Engineer: The target is the DUF5082 domain-containing protein from Priestia: MNEMFVAHLYTQVKQAHEDIQQLTTSKNTLTEVKGELERAKEKVKESELTSATWSGSLAVGFEDIRTAMLDEYDDLLTRQLTDALTTIDAKITALQSDIQGMERAIKMQEDEAKDKV

The starting nanobody, numbered sequentially rather than by an antibody scheme, is: QLQLVESGGGLVQAGGSLRLSCTASGSILFAGWFRQGPGKEREFVAYITWSGLITYYADSVKGRFTISRDNAKNTLYLQMNSLKSEDTAVYYCAALALDDDSGPVWGKGTRVTVSS

Predicted structure:
């Protein structure tokens, strides 16, 4: 085990930190998108309350269909975004564990080199 | 104390393939394969991180050997293809335990002989 092995470990630790940074940025973006969708859903719900002049049976039928479509759409998107965020968190945790292992290996190699000098 | 047992060594003709296994008594964080040929110092072959996302190979085996792991079985693998006589060595697995800060644990080794 030599200087090339340690140099490669340092490079991989740096790359893993960069990957975590990119995943964190993606997580933040997806969190914002999820919030925007939640706010958009609330605006659609507010417009449903302003249909007093359209309270006939036809207007009720369209509102029921609209509500069912919006609920289905929002549920699918919200669930899919939640699954993506969970996957990103799992990947970040795995990379943090990898960094821990590589940093321990670097320390052991550096300690071994000191003992031999 | 983490313990490692290698298996899968043997005699194989050049150009052939062999798969080594290393079974650990507990969870491993960072692990790899090393080898020692006749009259040579022990040399690095490959390593893999806990997640399996990061692997690295010595130039002499890159493209021919593949390291992998199965965390559910606490087992490390080395798939060796296109074997050469230069690959003749005792192969050792080494690992860092997940819950222990002490140095690496080594297996006893498994012999691989590549004949022409």
């Amino acid at each position: 085990m030599n200087e090339m092995f340690v140099a490669h470990l340092y490079t991989q630790v740096k790359q893993a930190h960069e990957d975590i940074q990119q995943l964190t940025t993606s997580k933040n973006t997806l969190t914002e998108v999820k919030g925007e969708l939640e706010r958009a859903k609330e605006k659609v719900k507010e417009s449903e309350l302003t249909s007093a002049t359209w309270s006939g049976s036809l207007a009720v039928g369209f509102e029921d269909i609209r509500t069912a479509m919006l609920d289905e759409y929002d549920d699918l998107l919200t669930r899919q975004l939640t699954d993506a965020l969970t996957t990103i968190d799992a990947k970040i945790t795995a990379l943090q564990s990898d960094i821990q292992g590589m940093e321990r290996a670097i320390k052991m190699q550096e300690d071994e080199a000191k003992d031999k000098v | 104390q983490l313990q490692l047992v290698e298996s899968g060594g043997g005699l194989v003709q050049a150009g052939g393939s062999l798969r080594l296994s290393c079974t650990a008594s507990g969870s491993i964080l960072f692990a790899g394969w090393f080898r020692q040929g006749p009259g040579k110092e022990r040399e690095f072959v490959a390593y893999i991180t806990w997640s399996g996302l990061i692997t690295y190979y010595a130039d002499s085996v890159k493209g021919r050997f593949t390291i992998s792991r199965d965390n559910a079985k606490n087992t490390l693998y080395l798939q060796m293809n296109s074997l050469k006589s230069e690959d003749t060595a005792v192969y050792y697995c080494a690992a860092l335990a997940l819950d222990d800060d002490s140095g690496p644990v080594w297996g006893k080794g498994t012999r691989v002989t590549v004949s022409s």

Analyst: Every structure and outcome here comes from computation, with no affinity measured.

Engineer: What does L98A, in the binder's CDR3 loop, do in the first round?

Analyst: It leaves predicted binding about the same, so the starting design stays. That design has no reliable placement on the target, and the smaller Ala98 only grazes the target's Gln100.

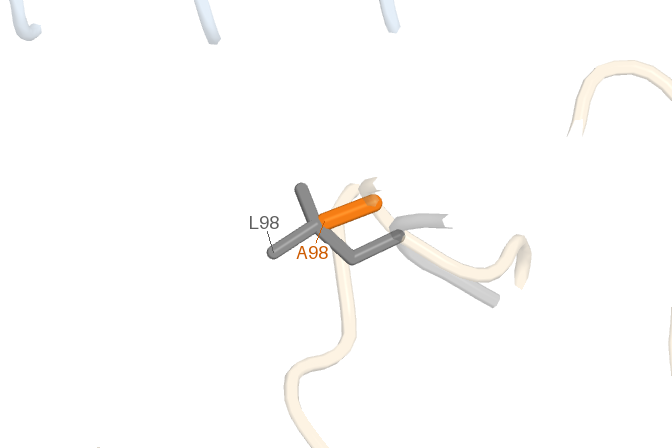
L98A, with no target residue near enough to draw; close-ups show old side chains in gray, new ones in orange and target residues in blue. Here and below, any dashes link polar atoms that lie close in one sampled model; the discussion ignores those that don't recur across predictions.

Engineer: And Y56F, just past CDR2?

Analyst: Predicted binding is essentially unchanged, and the edit is dropped. With or without the ring's hydroxyl, the binder's position remains uncertain.

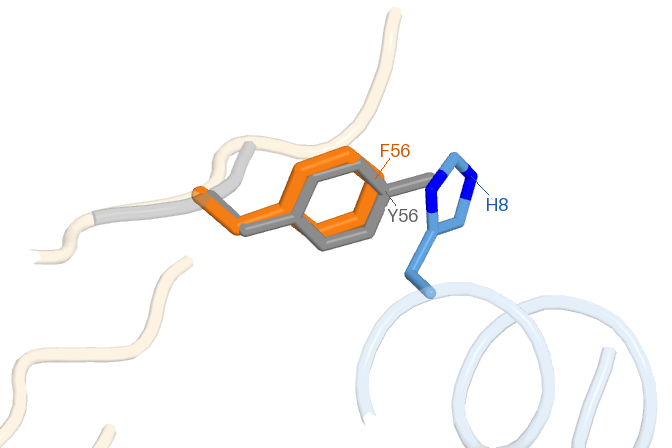
Y56F beside the target's His8.

Engineer: What about T49F with S51R, both in CDR2?

Analyst: The pair is predicted to weaken binding and is discarded. Two small hydroxyl-bearing side chains become bulky, but neither design docks convincingly, so contacts cannot explain the decline.

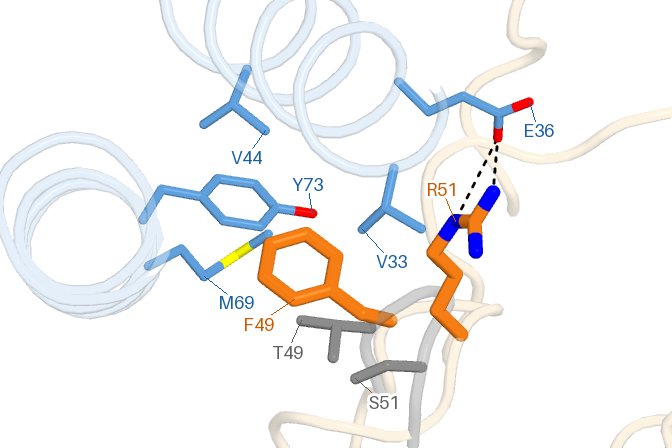
T49F and S51R, superimposed near target Val33, Glu36, Val44, Met69 and Tyr73.

Engineer: How does Y56I fare?

Analyst: It is predicted to strengthen binding greatly, giving the best design so far. The previously unsettled binder now takes a definite position, with Ile56 against the target's Phe5, His8, Leu9 and Gln12. A compact, branched hydrophobic side chain apparently fits this helix face where the rings of tyrosine and phenylalanine do not.

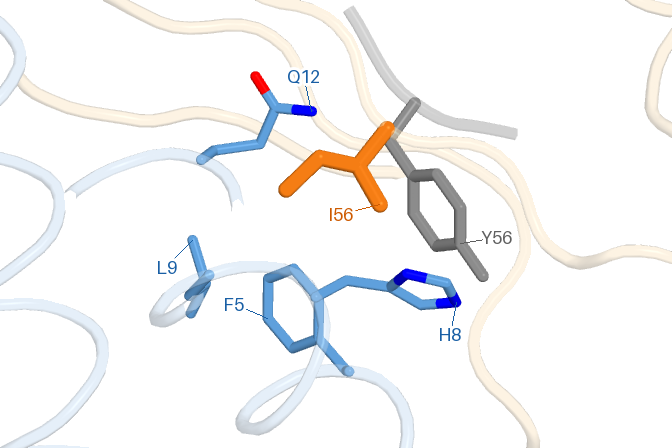
Y56I with target Phe5, His8, Leu9 and Gln12.

Engineer: On that design, what do L29I in CDR1 and W50Y in CDR2 do?

Analyst: They make little difference to predicted binding, and neither is kept. Leu29 rests on the target's Gly101 and Arg104, which Ile29 merely brushes, while either ring at binder position 50 only skims target Asp98. The binder's Phe30 gains packing against target Phe5, perhaps offsetting the loss.

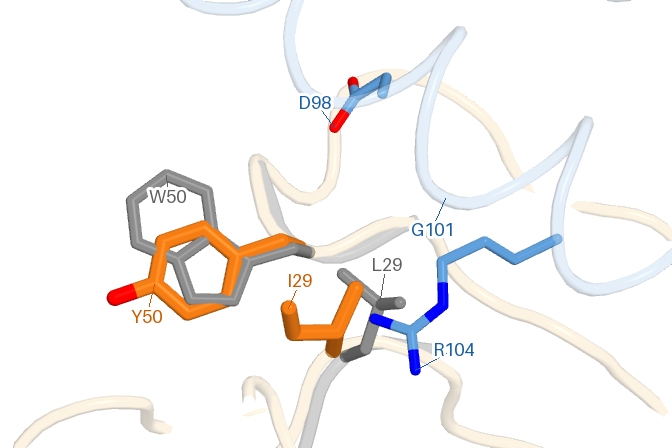
L29I and W50Y with target Asp98, Gly101 and Arg104.

Engineer: And F30L in CDR1 with D101E in CDR3?

Analyst: Binding is predicted to weaken sharply, so both are dropped. Phe30 lies against target Ala105 and Asp101 lightly touches target Arg104, but the variant has no dependable placement. Either the lost ring or the longer acid could be responsible.

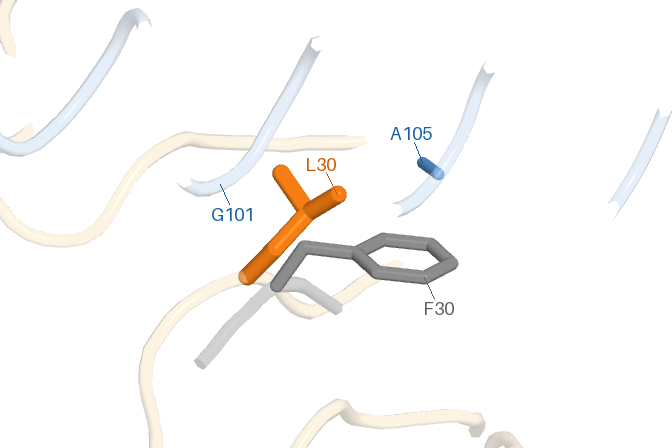
F30L with target Gly101 and Ala105.

Engineer: What happens with F30Q and W50R?

Analyst: Together they are predicted to strengthen binding, and both join Ile56 in the best design so far. Gln30 trades phenylalanine's contact with target Ala105 for packing on target Gly101 and a hydrogen bond to its backbone. Glycine leaves the backbone accessible, which plausibly suits an amide. Arg50, like the tryptophan, only grazes target Asp98, so no salt bridge is evident, and binder Leu29 loses its packing on target Arg104. Neither edit can take sole credit.

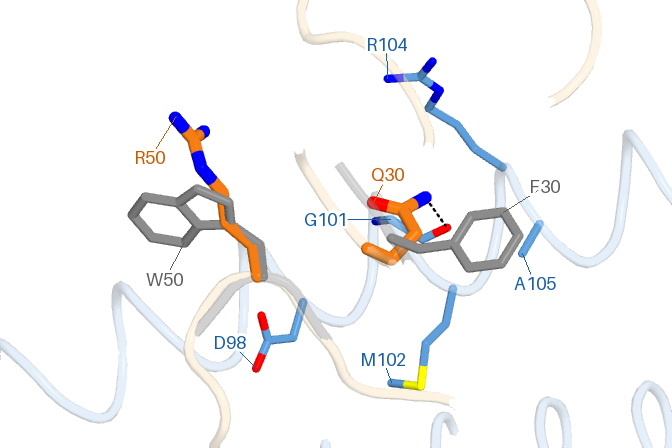
F30Q and W50R with target Asp98, Gly101, Met102, Arg104 and Ala105.

Engineer: What about S51Y with I56Y?

Analyst: This round is predicted to weaken binding greatly and is set aside. Ser51 hydrogen-bonds to target Asp98 through both backbone and side chain, and Ile56 sits on the target's Phe5 to Gln12 stretch. With two tyrosines, the docking becomes uncertain. That fits the earlier behavior of Tyr56, though Tyr51 may also contribute.

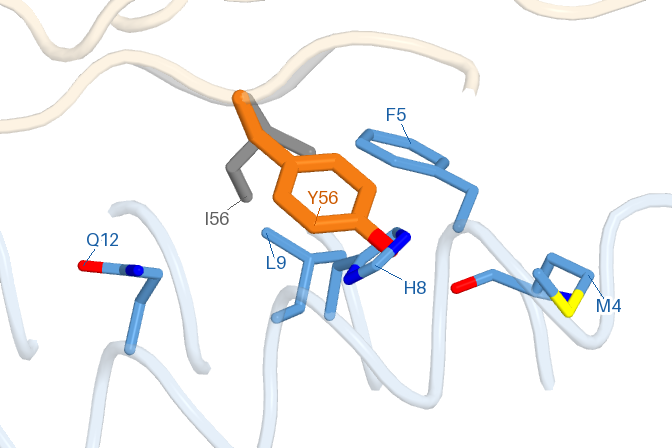
I56Y, superimposed beside target Met4, Phe5, His8, Leu9 and Gln12.

Engineer: And Y47N, just before CDR2, with S51M?

Analyst: Predicted binding is much weaker, and neither stays. Tyr47 covers the target's Phe5, Leu9 and Met102, a greasy patch that small, polar asparagine probably suits poorly. Methionine also lacks the hydroxyl that Ser51 offers target Asp98. The variant has no trustworthy placement, and the two effects cannot be separated.

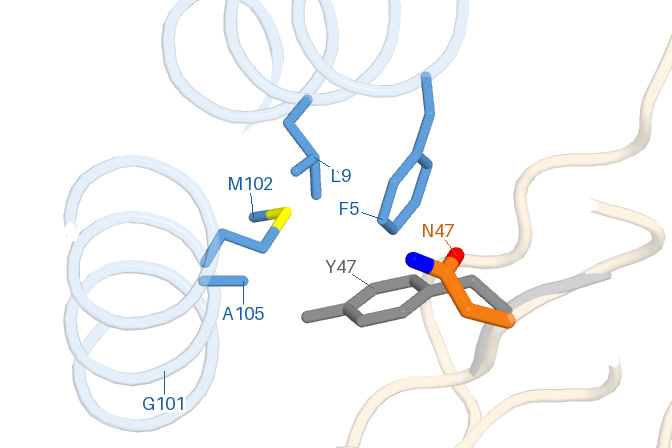
Y47N, superimposed beside target Phe5, Leu9 and Met102.

Engineer: What does T49Y do alone?

Analyst: It is predicted to weaken binding severely, so threonine remains. Thr49 hydrogen-bonds to target Asp98 and nestles against that residue and Met102. With tyrosine, the binder loses its defined position, probably because the ring is too large and carries its hydroxyl too far out.

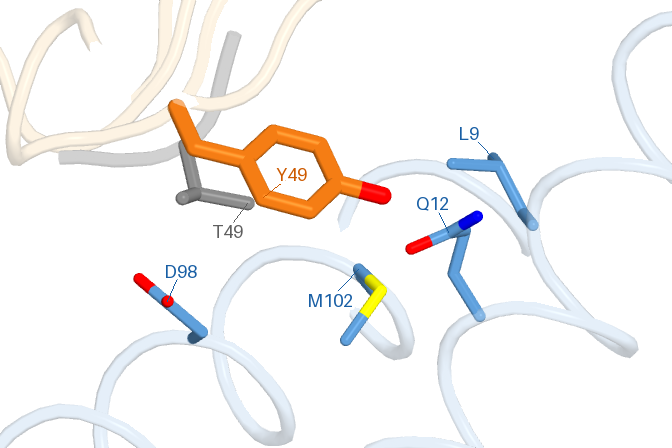
T49Y with target Leu9, Gln12, Asp98 and Met102.

Engineer: How about Y47W with the CDR3 edit A97L?

Analyst: Predicted binding holds roughly level, and the pair is not adopted. Trp47 keeps target Phe5 but gives up Leu9 and Met102, while Leu97, like alanine, just brushes target Arg104. The binder's Gln30 moves its hydrogen bond from the target's Gly101 backbone to that of Asp98 and gains packing on Met102. Binder Leu29 also regains target Arg104, so these adjustments may compensate.

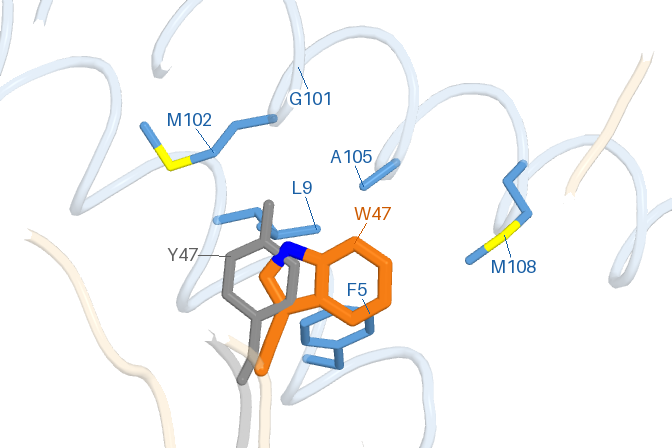
Y47W with target Phe5, Leu9, Gly101 and Met102.

Engineer: And Y47F with S102P, in CDR3?

Analyst: The combination is predicted to strengthen binding and becomes the best design so far. Phe47 retains the target's Phe5, Leu9 and Met102 and adds Ala105. Binder Pro102 grazes target Met108, as serine does, and also Arg104, while binder Pro104 now settles against Met108. Proline may stiffen the loop helpfully, but this round isolates neither edit.

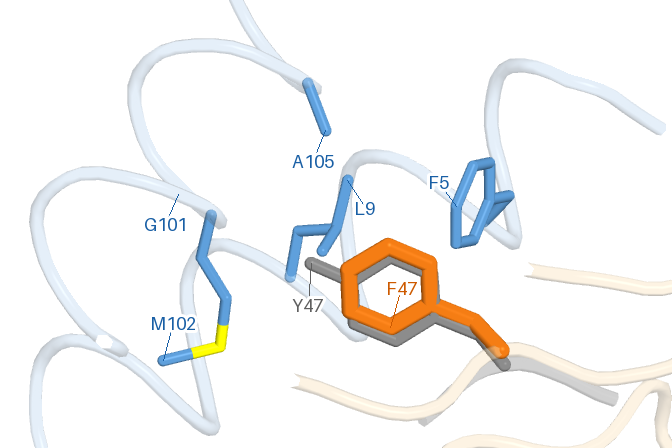
Y47F with target Phe5, Leu9, Met102 and Ala105.

Engineer: What follows from F47Y with L98A?

Analyst: No appreciable change in binding is predicted, so Phe47 and Leu98 stay. Tyr47 loses only target Ala105, and neither side chain at binder position 98 makes a lasting contact. This hints that the binder's Pro102 matters more to the previous gain than removing the hydroxyl does.

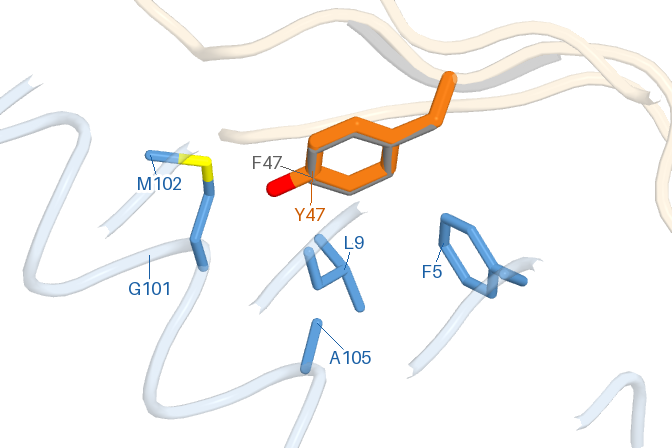
F47Y with target Phe5, Leu9, Met102 and Ala105.

Engineer: And F47I with S51K?

Analyst: They are predicted to weaken binding substantially and are rejected. Phe47's hydrophobic contacts and Ser51's hydrogen bonds give way to an uncertain placement. Isoleucine may cover too little of the patch, or lysine may be too long to engage target Asp98 despite its opposite charge.

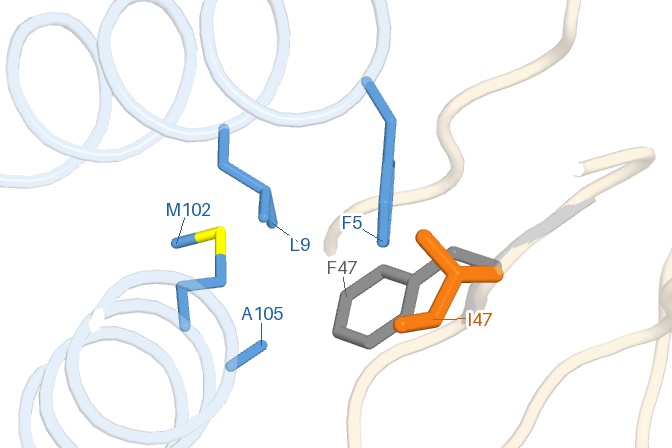
F47I, superimposed beside target Phe5, Leu9, Met102 and Ala105.

Engineer: What about S51G with L96F in CDR3?

Analyst: A large weakening of binding is predicted, and neither carries forward. Gly51 scarcely reaches target Asp98, losing both the side-chain and backbone hydrogen bonds. Phe96 lies on the target's Arg104 and Met108 just as Leu96 does. The contacts therefore point toward the missing serine, without clearing the larger ring.

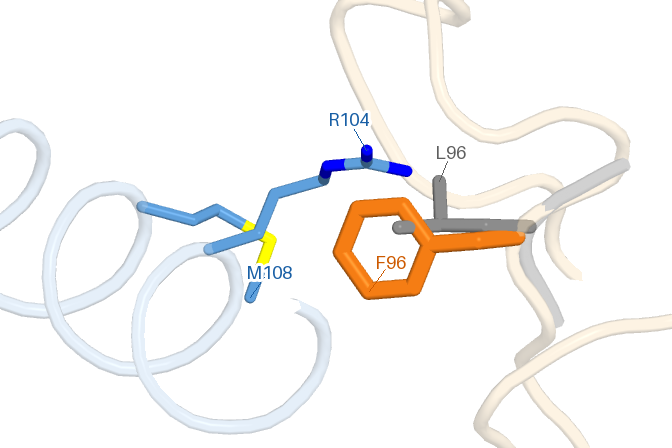
L96F with target Arg104 and Met108.

Engineer: How does I54L, in CDR2, turn out?

Analyst: It is predicted to weaken binding markedly, so isoleucine stays. Ile54 bridges the target's Gln12 and Met102, whereas Leu54 meets Gln12, Gln15 and Ala16, and the binder shifts. Its Gln30 abandons target Gly101, hydrogen bond included, for Met102. In the framework, Phe44 loses target Phe5 while Phe34 picks up Met4 and Phe5. The two isomers are the same size, so branching seems to help set the binder's position.

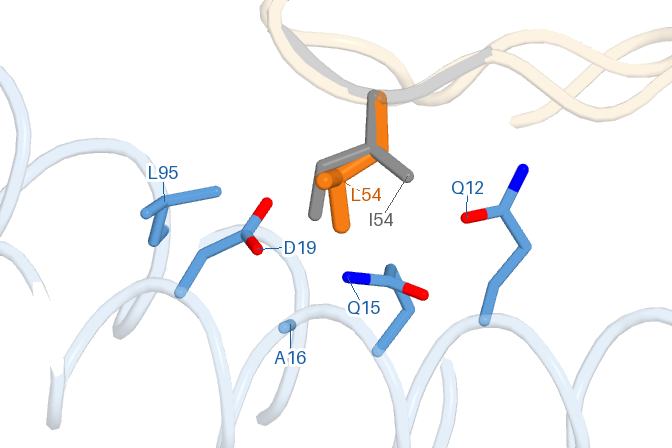
I54L, superimposed near target Gln12, Gln15, Ala16, Asp19 and Leu95.

Engineer: And Q30F with G103S in CDR3?

Analyst: Predicted binding weakens, and both are dropped. Phe30 spreads across the target's Gly101, Arg104, Ala105 and Met108 but cannot make glutamine's hydrogen bond. Ser103 loses glycine's faint touch on target Met108. Binder Leu29 gains target Gly101, yet binder Leu53 and Leu96 lose their packing on target Leu95 and Met108, respectively. Broader contact at one position apparently fails to repay the losses.

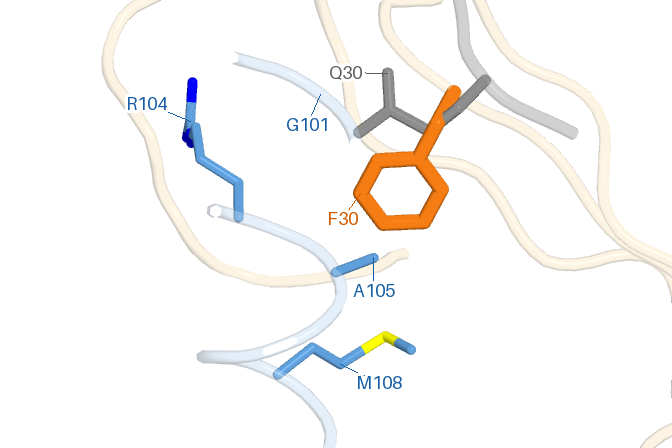
Q30F with target Gly101, Arg104, Ala105 and Met108.

Engineer: What does L53R do in CDR2?

Analyst: It is predicted to weaken binding greatly, so leucine is retained. Leu53 presses against target Leu95, while Arg53 only skims target Ala94 and Asp98, and binder Ile54 gains packing on Asp98. The likely cost is trading a hydrophobic contact for a charge that forms no salt bridge.

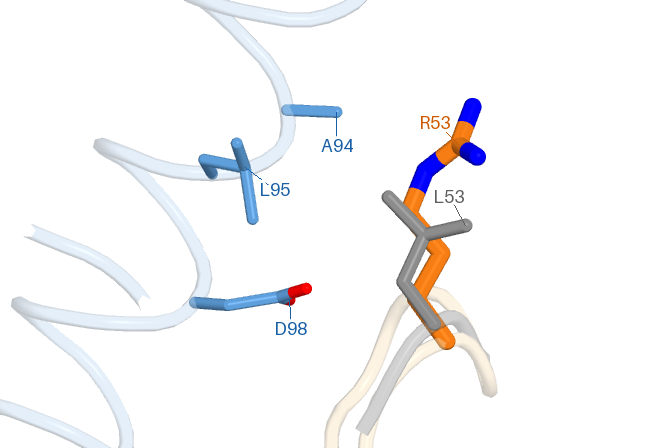
L53R with target Ala94, Leu95 and Asp98.

Engineer: Which design is best overall?

Analyst: The one carrying F30Q, Y47F, W50R, Y56I and S102P has a confidently modelled interface and is predicted to bind far more strongly than the start: QLQLVESGGGLVQAGGSLRLSCTASGSILQAGWFRQGPGKEREFVAFITRSGLITIYADSVKGRFTISRDNAKNTLYLQMNSLKSEDTAVYYCAALALDDDPGPVWGKGTRVTVSS

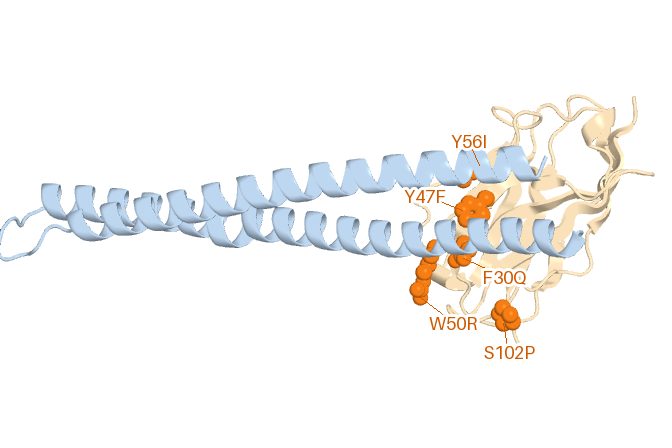
The final complex, with the target pale blue, the binder pale orange and side chains that differ from the start as orange spheres.

Engineer: What does this target want from a binder?

Analyst: The predictions favor closely fitted hydrophobic side chains over the target's Phe5, Leu9, Leu95 and Met102. On the binder, that means isoleucine at 56 and 54, leucine at 53 and an aromatic ring at 47, supported by Phe44. They also favor small hydrogen-bonding residues, Thr49 and Ser51, at target Asp98, and Gln30 at the target's Gly101 backbone. In CDR3, Leu96 and Pro104 cover target Met108, possibly helped by Pro102, while the backbones of Asp99 and Asp101 hydrogen-bond to target Arg104.

The predictions argue against rings at binder positions 49 and 56, leucine at 54 and arginine at 53. Replacing Ser51 also looks unfavorable, although each replacement comes with another edit.